Designing a minibinder against a DUF4402 domain-containing protein from Parasphingopyxis

Target sequence: MKYAKGAARLLGMIGLTAGGATAAQAGMESAHADARILGLLSVSAGDVLSFGSFSEAAGGGIIDMATNGSTNCVGFQWCGGSPQPGTFDVSGEPNHSVHISMPGNFFLHSGGNSVEIGNVVFTGSGVTMQSYFHSNAVLDASGALEFRITGSLWAQPGTPAGSYSGTYTVTVDYQ

Starting binder: MSFSSEPKSDAEYLKELDKIKNPEHRALVKEFFEKYKDHPHVAGYFAYLVAIADKKSYEAFKKFMAELEPQVEKRVAEQ

Structure prediction before any mutation:
Amino acid sequence: MKYAKGAARLLGMIGLTAGGATAAQAGMESAHADARILGLLSVSAGDVLSFGSFSEAAGGGIIDMATNGSTNCVGFQWCGGSPQPGTFDVSGEPNHSVHISMPGNFFLHSGGNSVEIGNVVFTGSGVTMQSYFHSNAVLDASGALEFRITGSLWAQPGTPAGSYSGTYTVTVDYQ
Amino acid sequence: MSFSSEPKSDAEYLKELDKIKNPEHRALVKEFFEKYKDHPHVAGYFAYLVAIADKKSYEAFKKFMAELEPQVEKRVAEQ
Repeated sequence: MKYAKGAARLLGMIGLTAGGATAAQAGMESAHADARILGLLSVSAGDVLSFGSFSEAAGGGIIDMATNGSTNCVGFQWCGGSPQPGTFDVSGEPNHSVHISMPGNFFLHSGGNSVEIGNVVFTGSGVTMQSYFHSNAVLDASGALEFRITGSLWAQPGTPAGSYSGTYTVTVDYQ
Repeated sequence: MSFSSEPKSDAEYLKELDKIKNPEHRALVKEFFEKYKDHPHVAGYFAYLVAIADKKSYEAFKKFMAELEPQVEKRVAEQ
């Protein structure tokens, strides 16, 4: 019972003095443990992420939304409506770091048809992009963070005009 | 069907090009890959181009890729 948690397994067959005293050297190590309760982390959605409206994608099409919210369309005869970034509000432990993430691409639907959303970027004050779908951020002195989501819409050839909508999941975790 | 952002090896990308039946279309997508292969976050654009190449005439596909390139450059620069 001398091998406490965290003790290295250093006792090989060191000095295997056969038959003699079984000089087992018990390794014991005390470790300091701390715990800190952080403020409840909550995330709420603000503005709805919208890529606006677009014509039938007869030959396919892409809508890229830049981090400033502006959009560019390729392949559609026309794009319109009121595209806008999604926004989220976070509250939690003041001045603490968080990680913002999504699993990956997701889909918007209209009837039996879908368009794919990918290349997602999170931006905002105190937000630093790591990669698509992943950013680090810091809550402000009041424990608040606002960030926006932008990305790309991918339409296969033959995608009809319609109202494409769906849900997606954004996760915020303390670091 | 998903246009994954996950990077693939050069061999995997070159294998994906074989899905494009029209040689002229394939050459355009190969040129795109060679230009952007060191930018791991363009995998979705590559997968999309492979999926649609044979569904457009050569001139329509060439125009599409030319219009897309500035947008790809912008996305690459955002990293």

All structures and binding changes here are computed predictions, not laboratory measurements.

1. The first step makes His41Phe/Tyr48Trp in the binder. His41 touches target Ser131 and Tyr132, while Tyr48 lies against target Ile62 and Trp154 and hydrogen-bonds to the Gly61 and Ala155 backbone. The variant is predicted to be strongly affinity-lowering. Phe41 gains a backbone hydrogen bond to target Asn119, but Trp48 loses both tyrosine bonds, perhaps because its larger ring fits poorly. The starting binder remains the best design so far, as only improvements are carried forward.

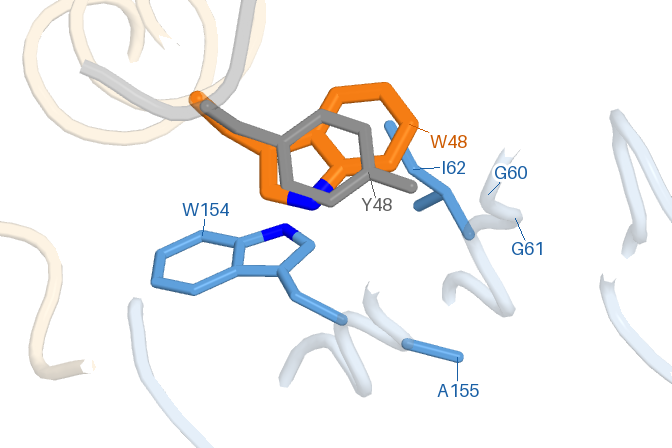
Tyr48Trp beside target Ile62 and Trp154, with the old side chain gray, the new one orange and the target blue. These views use one predicted model apiece and draw its polar contacts as dashes; the discussion ignores those that don't recur across predictions.

2. Gln71Tyr/Arg75Asp replaces a glutamine hydrogen-bonded to target Asp64 and an arginine bonded to the target backbone at Met65 and Asn119. The pair renders the binder less potent in predicted binding. Tyr71 bonds to target Asn72, but Asp75 sits near target Asp64, where like charges probably repel.

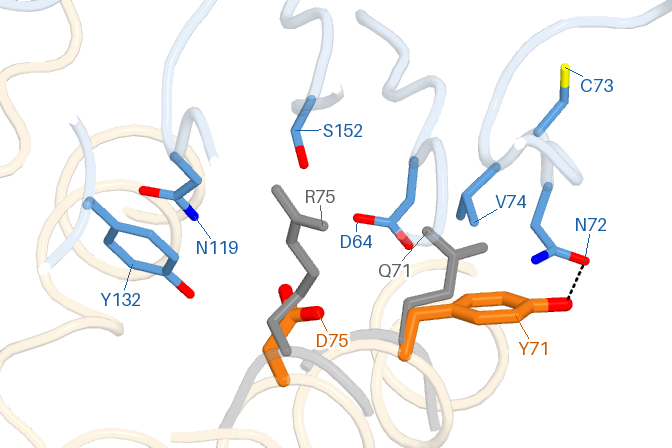
Gln71Tyr/Arg75Asp near target Asp64 and Asn72.

3. The binder is changed by Tyr45Trp/Glu78Ile, where Tyr45 hydrogen-bonds to target Asp64 and Glu78 to target Thr67. No net effect on binding is predicted. Trp45 rests on target Ile62 and Asp64, Ile78 reaches target Met129, and binder Arg75 forms a salt bridge with Asp64. These gains may offset the lost hydrogen bonds.

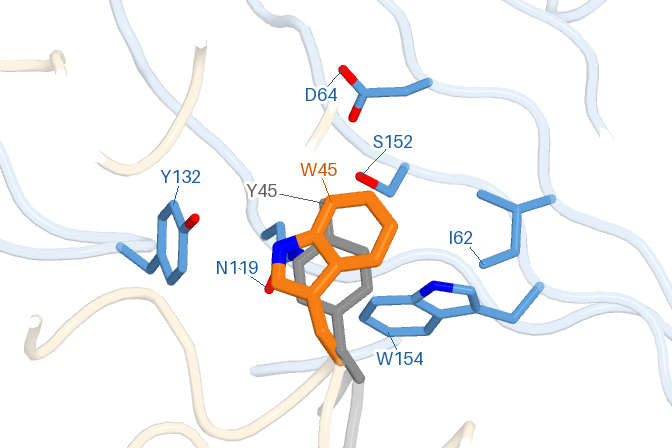
Tyr45Trp near target Ile62, Asp64 and Trp154.

4. Ile52Leu/Glu67Asn alters residues touching target Pro157 and Val74, respectively. The variant is modelled as affinity-preserving. Leu52 keeps the proline contact, as suits a similar hydrocarbon side chain. Asn67 only grazes Val74, suggesting that this contact contributes little.

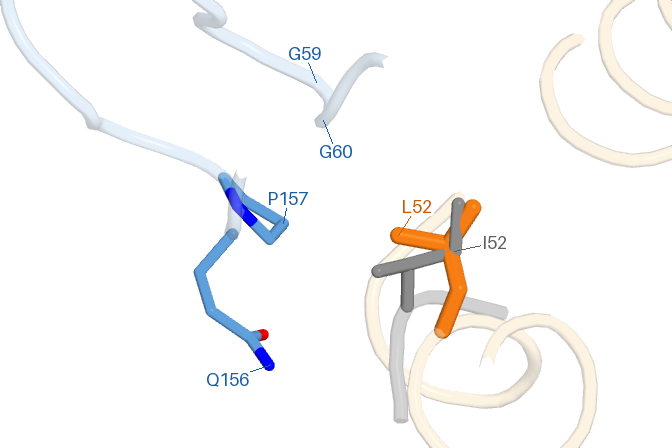
Ile52Leu beside target Pro157.

5. Tyr45Pro/Gln71Lys/Glu78Ser replaces two hydrogen-bond partners of target Asp64 and one of target Thr67. The binder is predicted to become far less potent. It cannot be placed reliably on the target, so its contacts are unknown. Proline may disturb the binder's third helix, though the other replacements could share the blame.

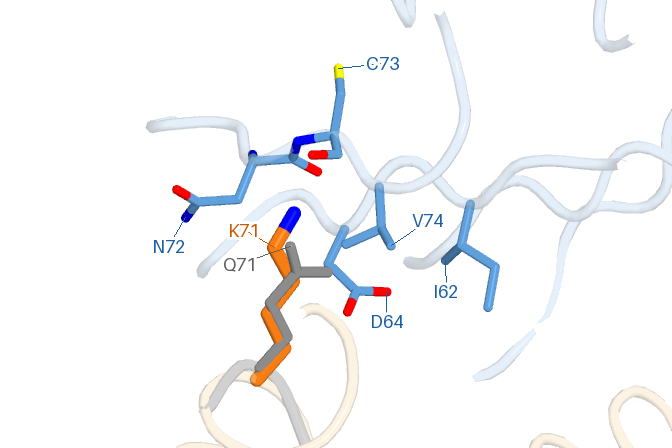
Gln71Lys, laid onto the earlier design's pose, near target Asp64 and Asn72.

6. Lys55Ile/Lys74Ser/Arg75Ser changes residues lying against target Pro157, Ala66 and Gly151, respectively. What follows for predicted binding is impairment. Ile55 retains its contact, Ser74 has no stable partner, and Ser75 bonds to target Tyr132. Serine is probably too short to reach the target backbone as arginine does.

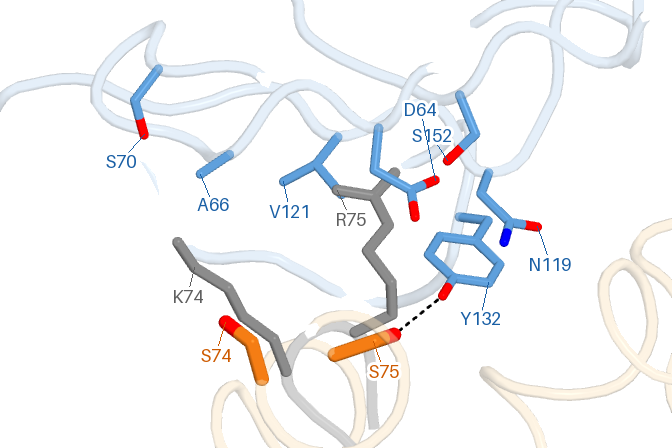
Lys74Ser/Arg75Ser near target Asp64, Ala66 and Tyr132.

7. Phe3His/Arg75Gln replaces that same arginine and a loop phenylalanine resting on target Glu116, Trp154 and Gln156. The variant is computed to be strongly affinity-lowering. No dependable arrangement of the complex emerges, so contacts cannot explain the loss, although histidine is more polar than phenylalanine and glutamine lacks arginine's charge.

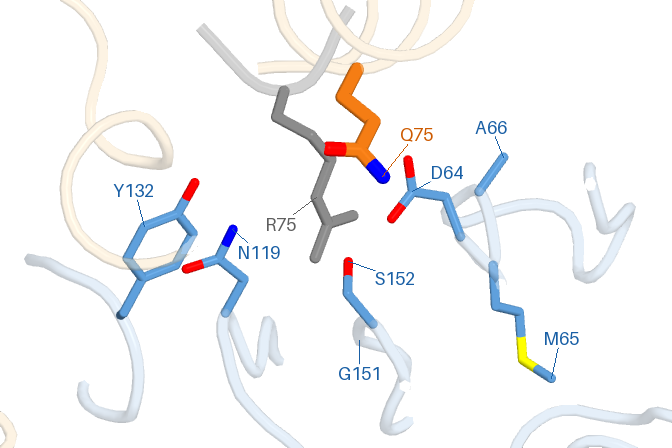
Arg75Gln near target Asp64, Met65 and Gly151.

8. His41Phe/Tyr48Phe revisits the histidine beside target Tyr132 and the tyrosine bonded to target Gly61 and Ala155. The pair renders the binder more potent in predicted binding, and both replacements enter the best design so far. Phe41 behaves as in step 1, while Phe48 nestles among target Gly60, Gly61, Ile62, Trp154 and Ala155. The two steps differ only at position 48, so phenylalanine is clearly preferred to tryptophan there, probably for its size. The gain over the start could come from either replacement.

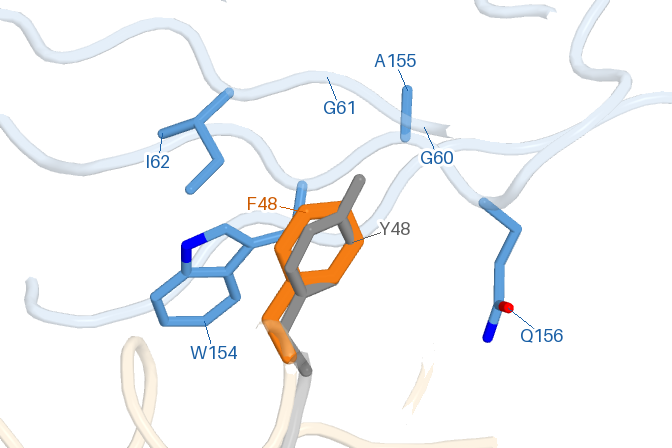
Tyr48Phe among target Gly60, Ile62, Trp154 and Ala155.

9. The binder is changed by Ser5Leu/Lys56Glu. Ser5 hydrogen-bonds to target Asn119, and Lys56 to the target backbone at Gly59 and Gly60. The expected result is impaired binding. Leu5 only brushes the target, and Glu56 touches Gly59 without bonding to it. The missing hydrogen bonds may matter, with little new packing to compensate.

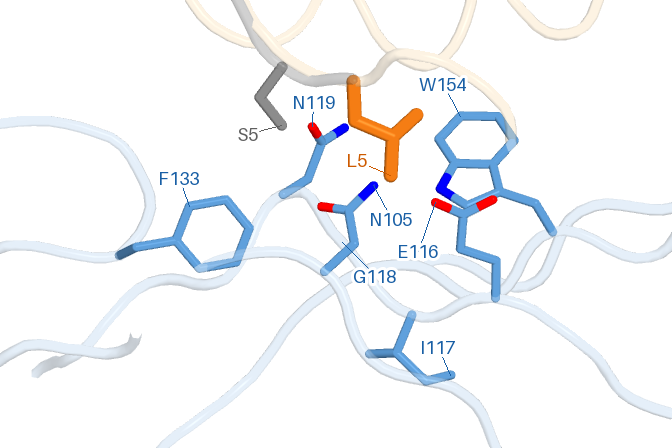
Ser5Leu near target Asn105 and Asn119.

10. Phe41Tyr/Glu67Lys/Arg75Gln alters the contacts with target Tyr132 and Val74, plus the arginine, now bonded to target Gly151 and Ser152. The variant is predicted to be affinity-lowering. Tyr41 and Lys67 keep those packing partners, but Gln75 hardly reaches the target, making loss of the arginine the likeliest cause.

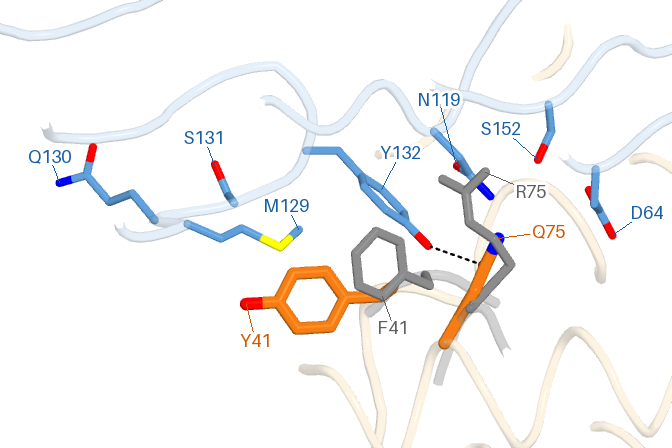
Phe41Tyr/Arg75Gln near target Asp64, Tyr132 and Ser152.

11. Phe3Met/Ile52Leu/Glu78Ser replaces residues touching target Trp154, Pro157 and Thr67, respectively. It leaves the binder far less potent in modelled binding. Neither Met3 nor Ser78 holds a stable contact, and binder Ser2 and Ser5 lose hydrogen bonds. Since Leu52 is tolerated in step 4, loosening at the two ends of the binder is the likely explanation.

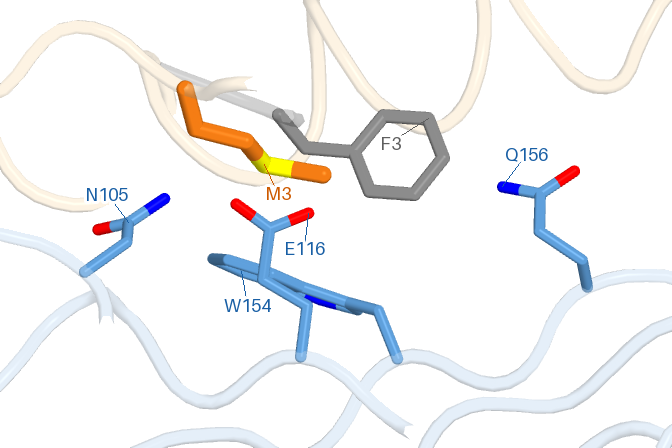
Phe3Met near target Glu116, Trp154 and Gln156.

12. Tyr45Leu/Arg75Ile changes the hydrogen-bond partners of target Asp64 and of target Gly151 and Ser152. A large impairment of predicted binding follows. Leu45 contacts target Ile62 and Trp154, while Ile75 merely skims the surface. Neither side chain can hydrogen-bond, which probably suits this polar patch poorly.

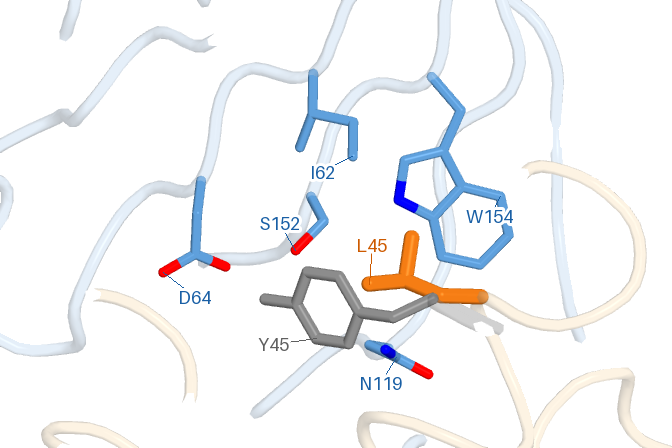
Tyr45Leu near target Ile62, Asp64 and Trp154.

13. Phe41Trp/Gln71Val replaces the ring on target Tyr132 and the glutamine bonded to target Asp64 and Asn72. The variant is modelled as affinity-preserving. Trp41 spans target Met129 and Tyr132, and Val71 still touches Asp64 and Asn72. The glutamine's hydrogen bonds may be dispensable, or the larger ring may compensate.

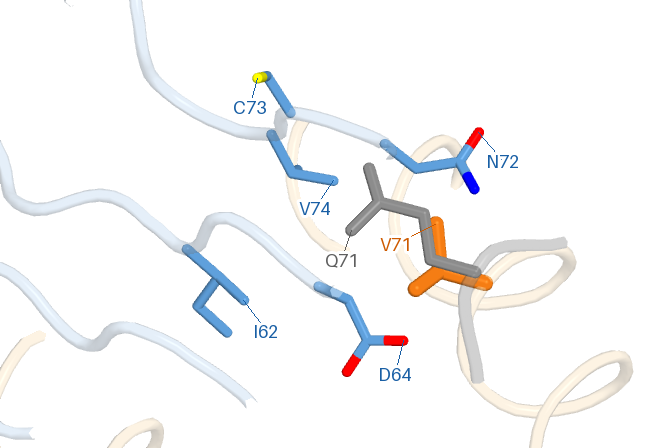
Gln71Val near target Asp64 and Asn72.

14. Phe3Leu/Phe64Glu/Glu67Ser alters the ring on target Trp154 and Gln156, the ring on target Ile62, Val74 and Gly75, and another neighbor of Val74. The binder is predicted to become far less potent. Leu3 loses Gln156, Glu64 retains only Val74, and Ser67 makes scant contact. Reduced aromatic packing and a charge against a hydrophobic patch are both plausible causes.

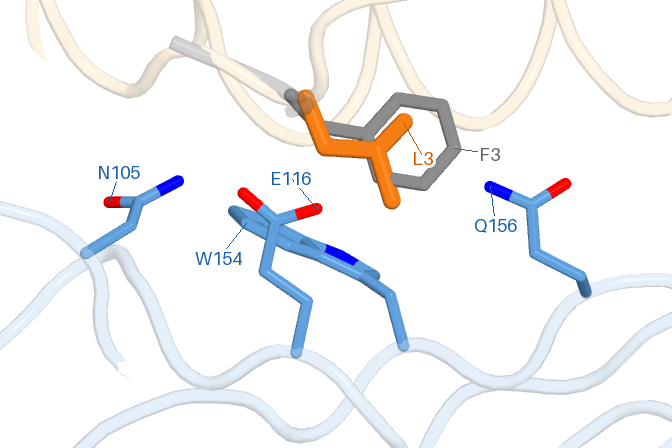
Phe3Leu beside target Trp154 and Gln156.

15. The binder is changed by Met1Gln/His39Ser. Met1 only grazes target Phe107, Glu116 and Gln156, and His39 has no lasting target contact. What follows for predicted binding is enhancement, and both replacements are kept. The new residues are similarly detached. Binder Lys74 and Arg75 gain contacts with target Ala66 and Asp64, but the contacts do not clearly explain the improvement.

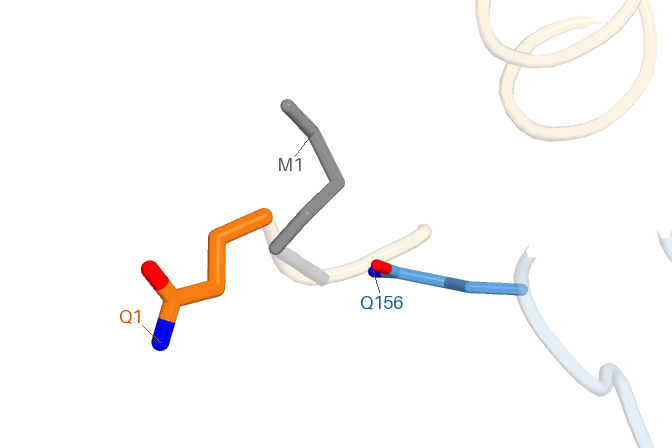
Met1Gln near target Gln156.

16. Ser39Ile/Ala43Met/Ile52Lys replaces two residues without stable target partners and the isoleucine on target Pro157. The variant is computed to be strongly affinity-lowering. Its placement is too uncertain to read contacts from. Lysine may suit the nonpolar proline poorly, or the other replacements may disturb the binder's fold.

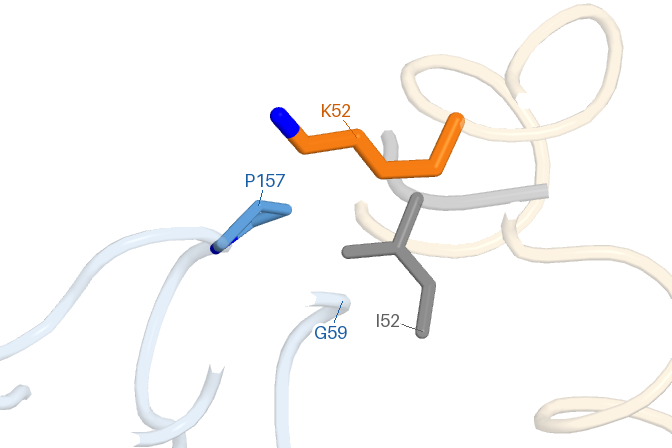
Ile52Lys, laid onto the earlier design's pose, near target Gly59 and Pro157.

17. In Leu49Ala/Lys56Met/Gln71Met, the leucine has no consistent target contact, the lysine bonds to target Gly59 and Gly60, and the glutamine bonds to target Asp64, Asn72 and Cys73. The trio renders the binder more potent in predicted binding and is carried forward. Ala49 stays uninvolved, Met56 rests on Gly59, and Met71 lies across target Ile62, Asp64, Asn72, Cys73 and Val74. Flexible hydrophobic packing may outweigh the lost hydrogen bonds, though no single replacement can be credited.

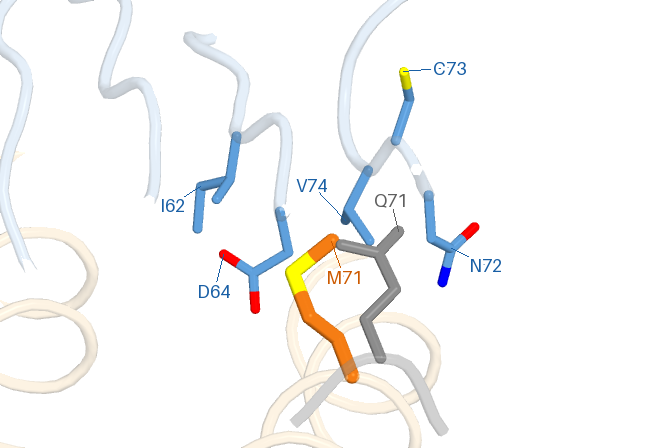
Gln71Met near target Ile62, Asp64 and Val74.

18. Phe3Tyr/Ser5His changes the ring on target Trp154 and a serine now bonded to target Asn105 and Asn119. No net effect on binding is expected, and the pair is not kept. Tyr3 retains most of its packing and adds a hydrogen bond to target Gln156. His5 loses the serine's bonds but still touches target Tyr132 and Phe133, so gains and losses may cancel.

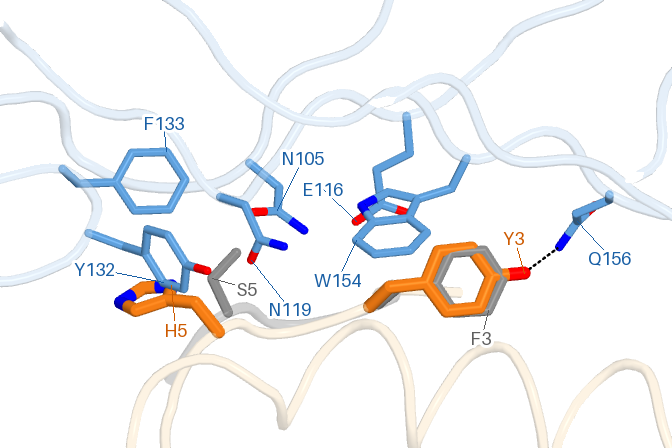
Phe3Tyr/Ser5His near target Tyr132, Phe133, Trp154 and Gln156.

The best design overall comes from step 17. It carries Met1Gln/His39Ser/His41Phe/Tyr48Phe/Leu49Ala/Lys56Met/Gln71Met and is predicted to bind far better than the start, with a confidently modelled interface.

Final binder: QSFSSEPKSDAEYLKELDKIKNPEHRALVKEFFEKYKDSPFVAGYFAFAVAIADKMSYEAFKKFMAELEPMVEKRVAEQ

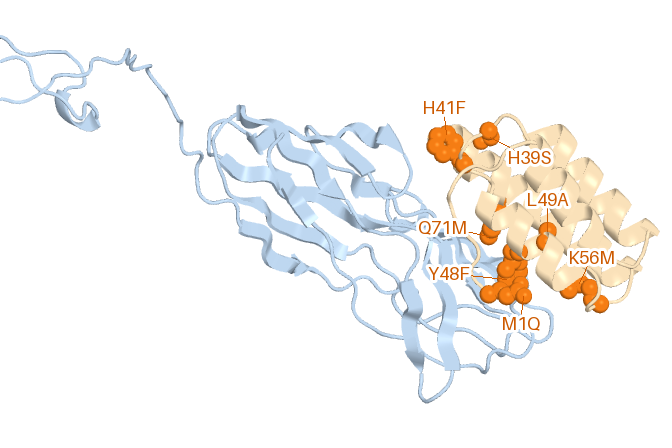
The final complex, with the target pale blue, the binder pale orange and side chains that differ from the start as orange spheres.

The predictions favor aromatic side chains around target Ile62 and Trp154: phenylalanine or tyrosine at binder position 3, tyrosine or tryptophan at 45, and phenylalanine at 48 and 64. Around these, they favor phenylalanine or tryptophan at binder position 41 against target Tyr132, isoleucine or leucine at 52 against target Pro157, and methionine at 71 across the target's strands. Polar support comes from binder Ser5 beside target Asn119, binder Glu78 beside target Thr67, and especially binder Arg75, whose long, positive side chain reaches target Asp64 and the nearby backbone.

Every variant lacking that arginine loses predicted affinity, although each also carries other replacements. With the same caution, the predictions favor avoiding histidine, methionine or leucine at binder position 3, proline or leucine at 45, and charged residues at 52 or 64. The clearest comparison argues against tryptophan at 48, where the smaller phenylalanine ring is predicted to bind much better.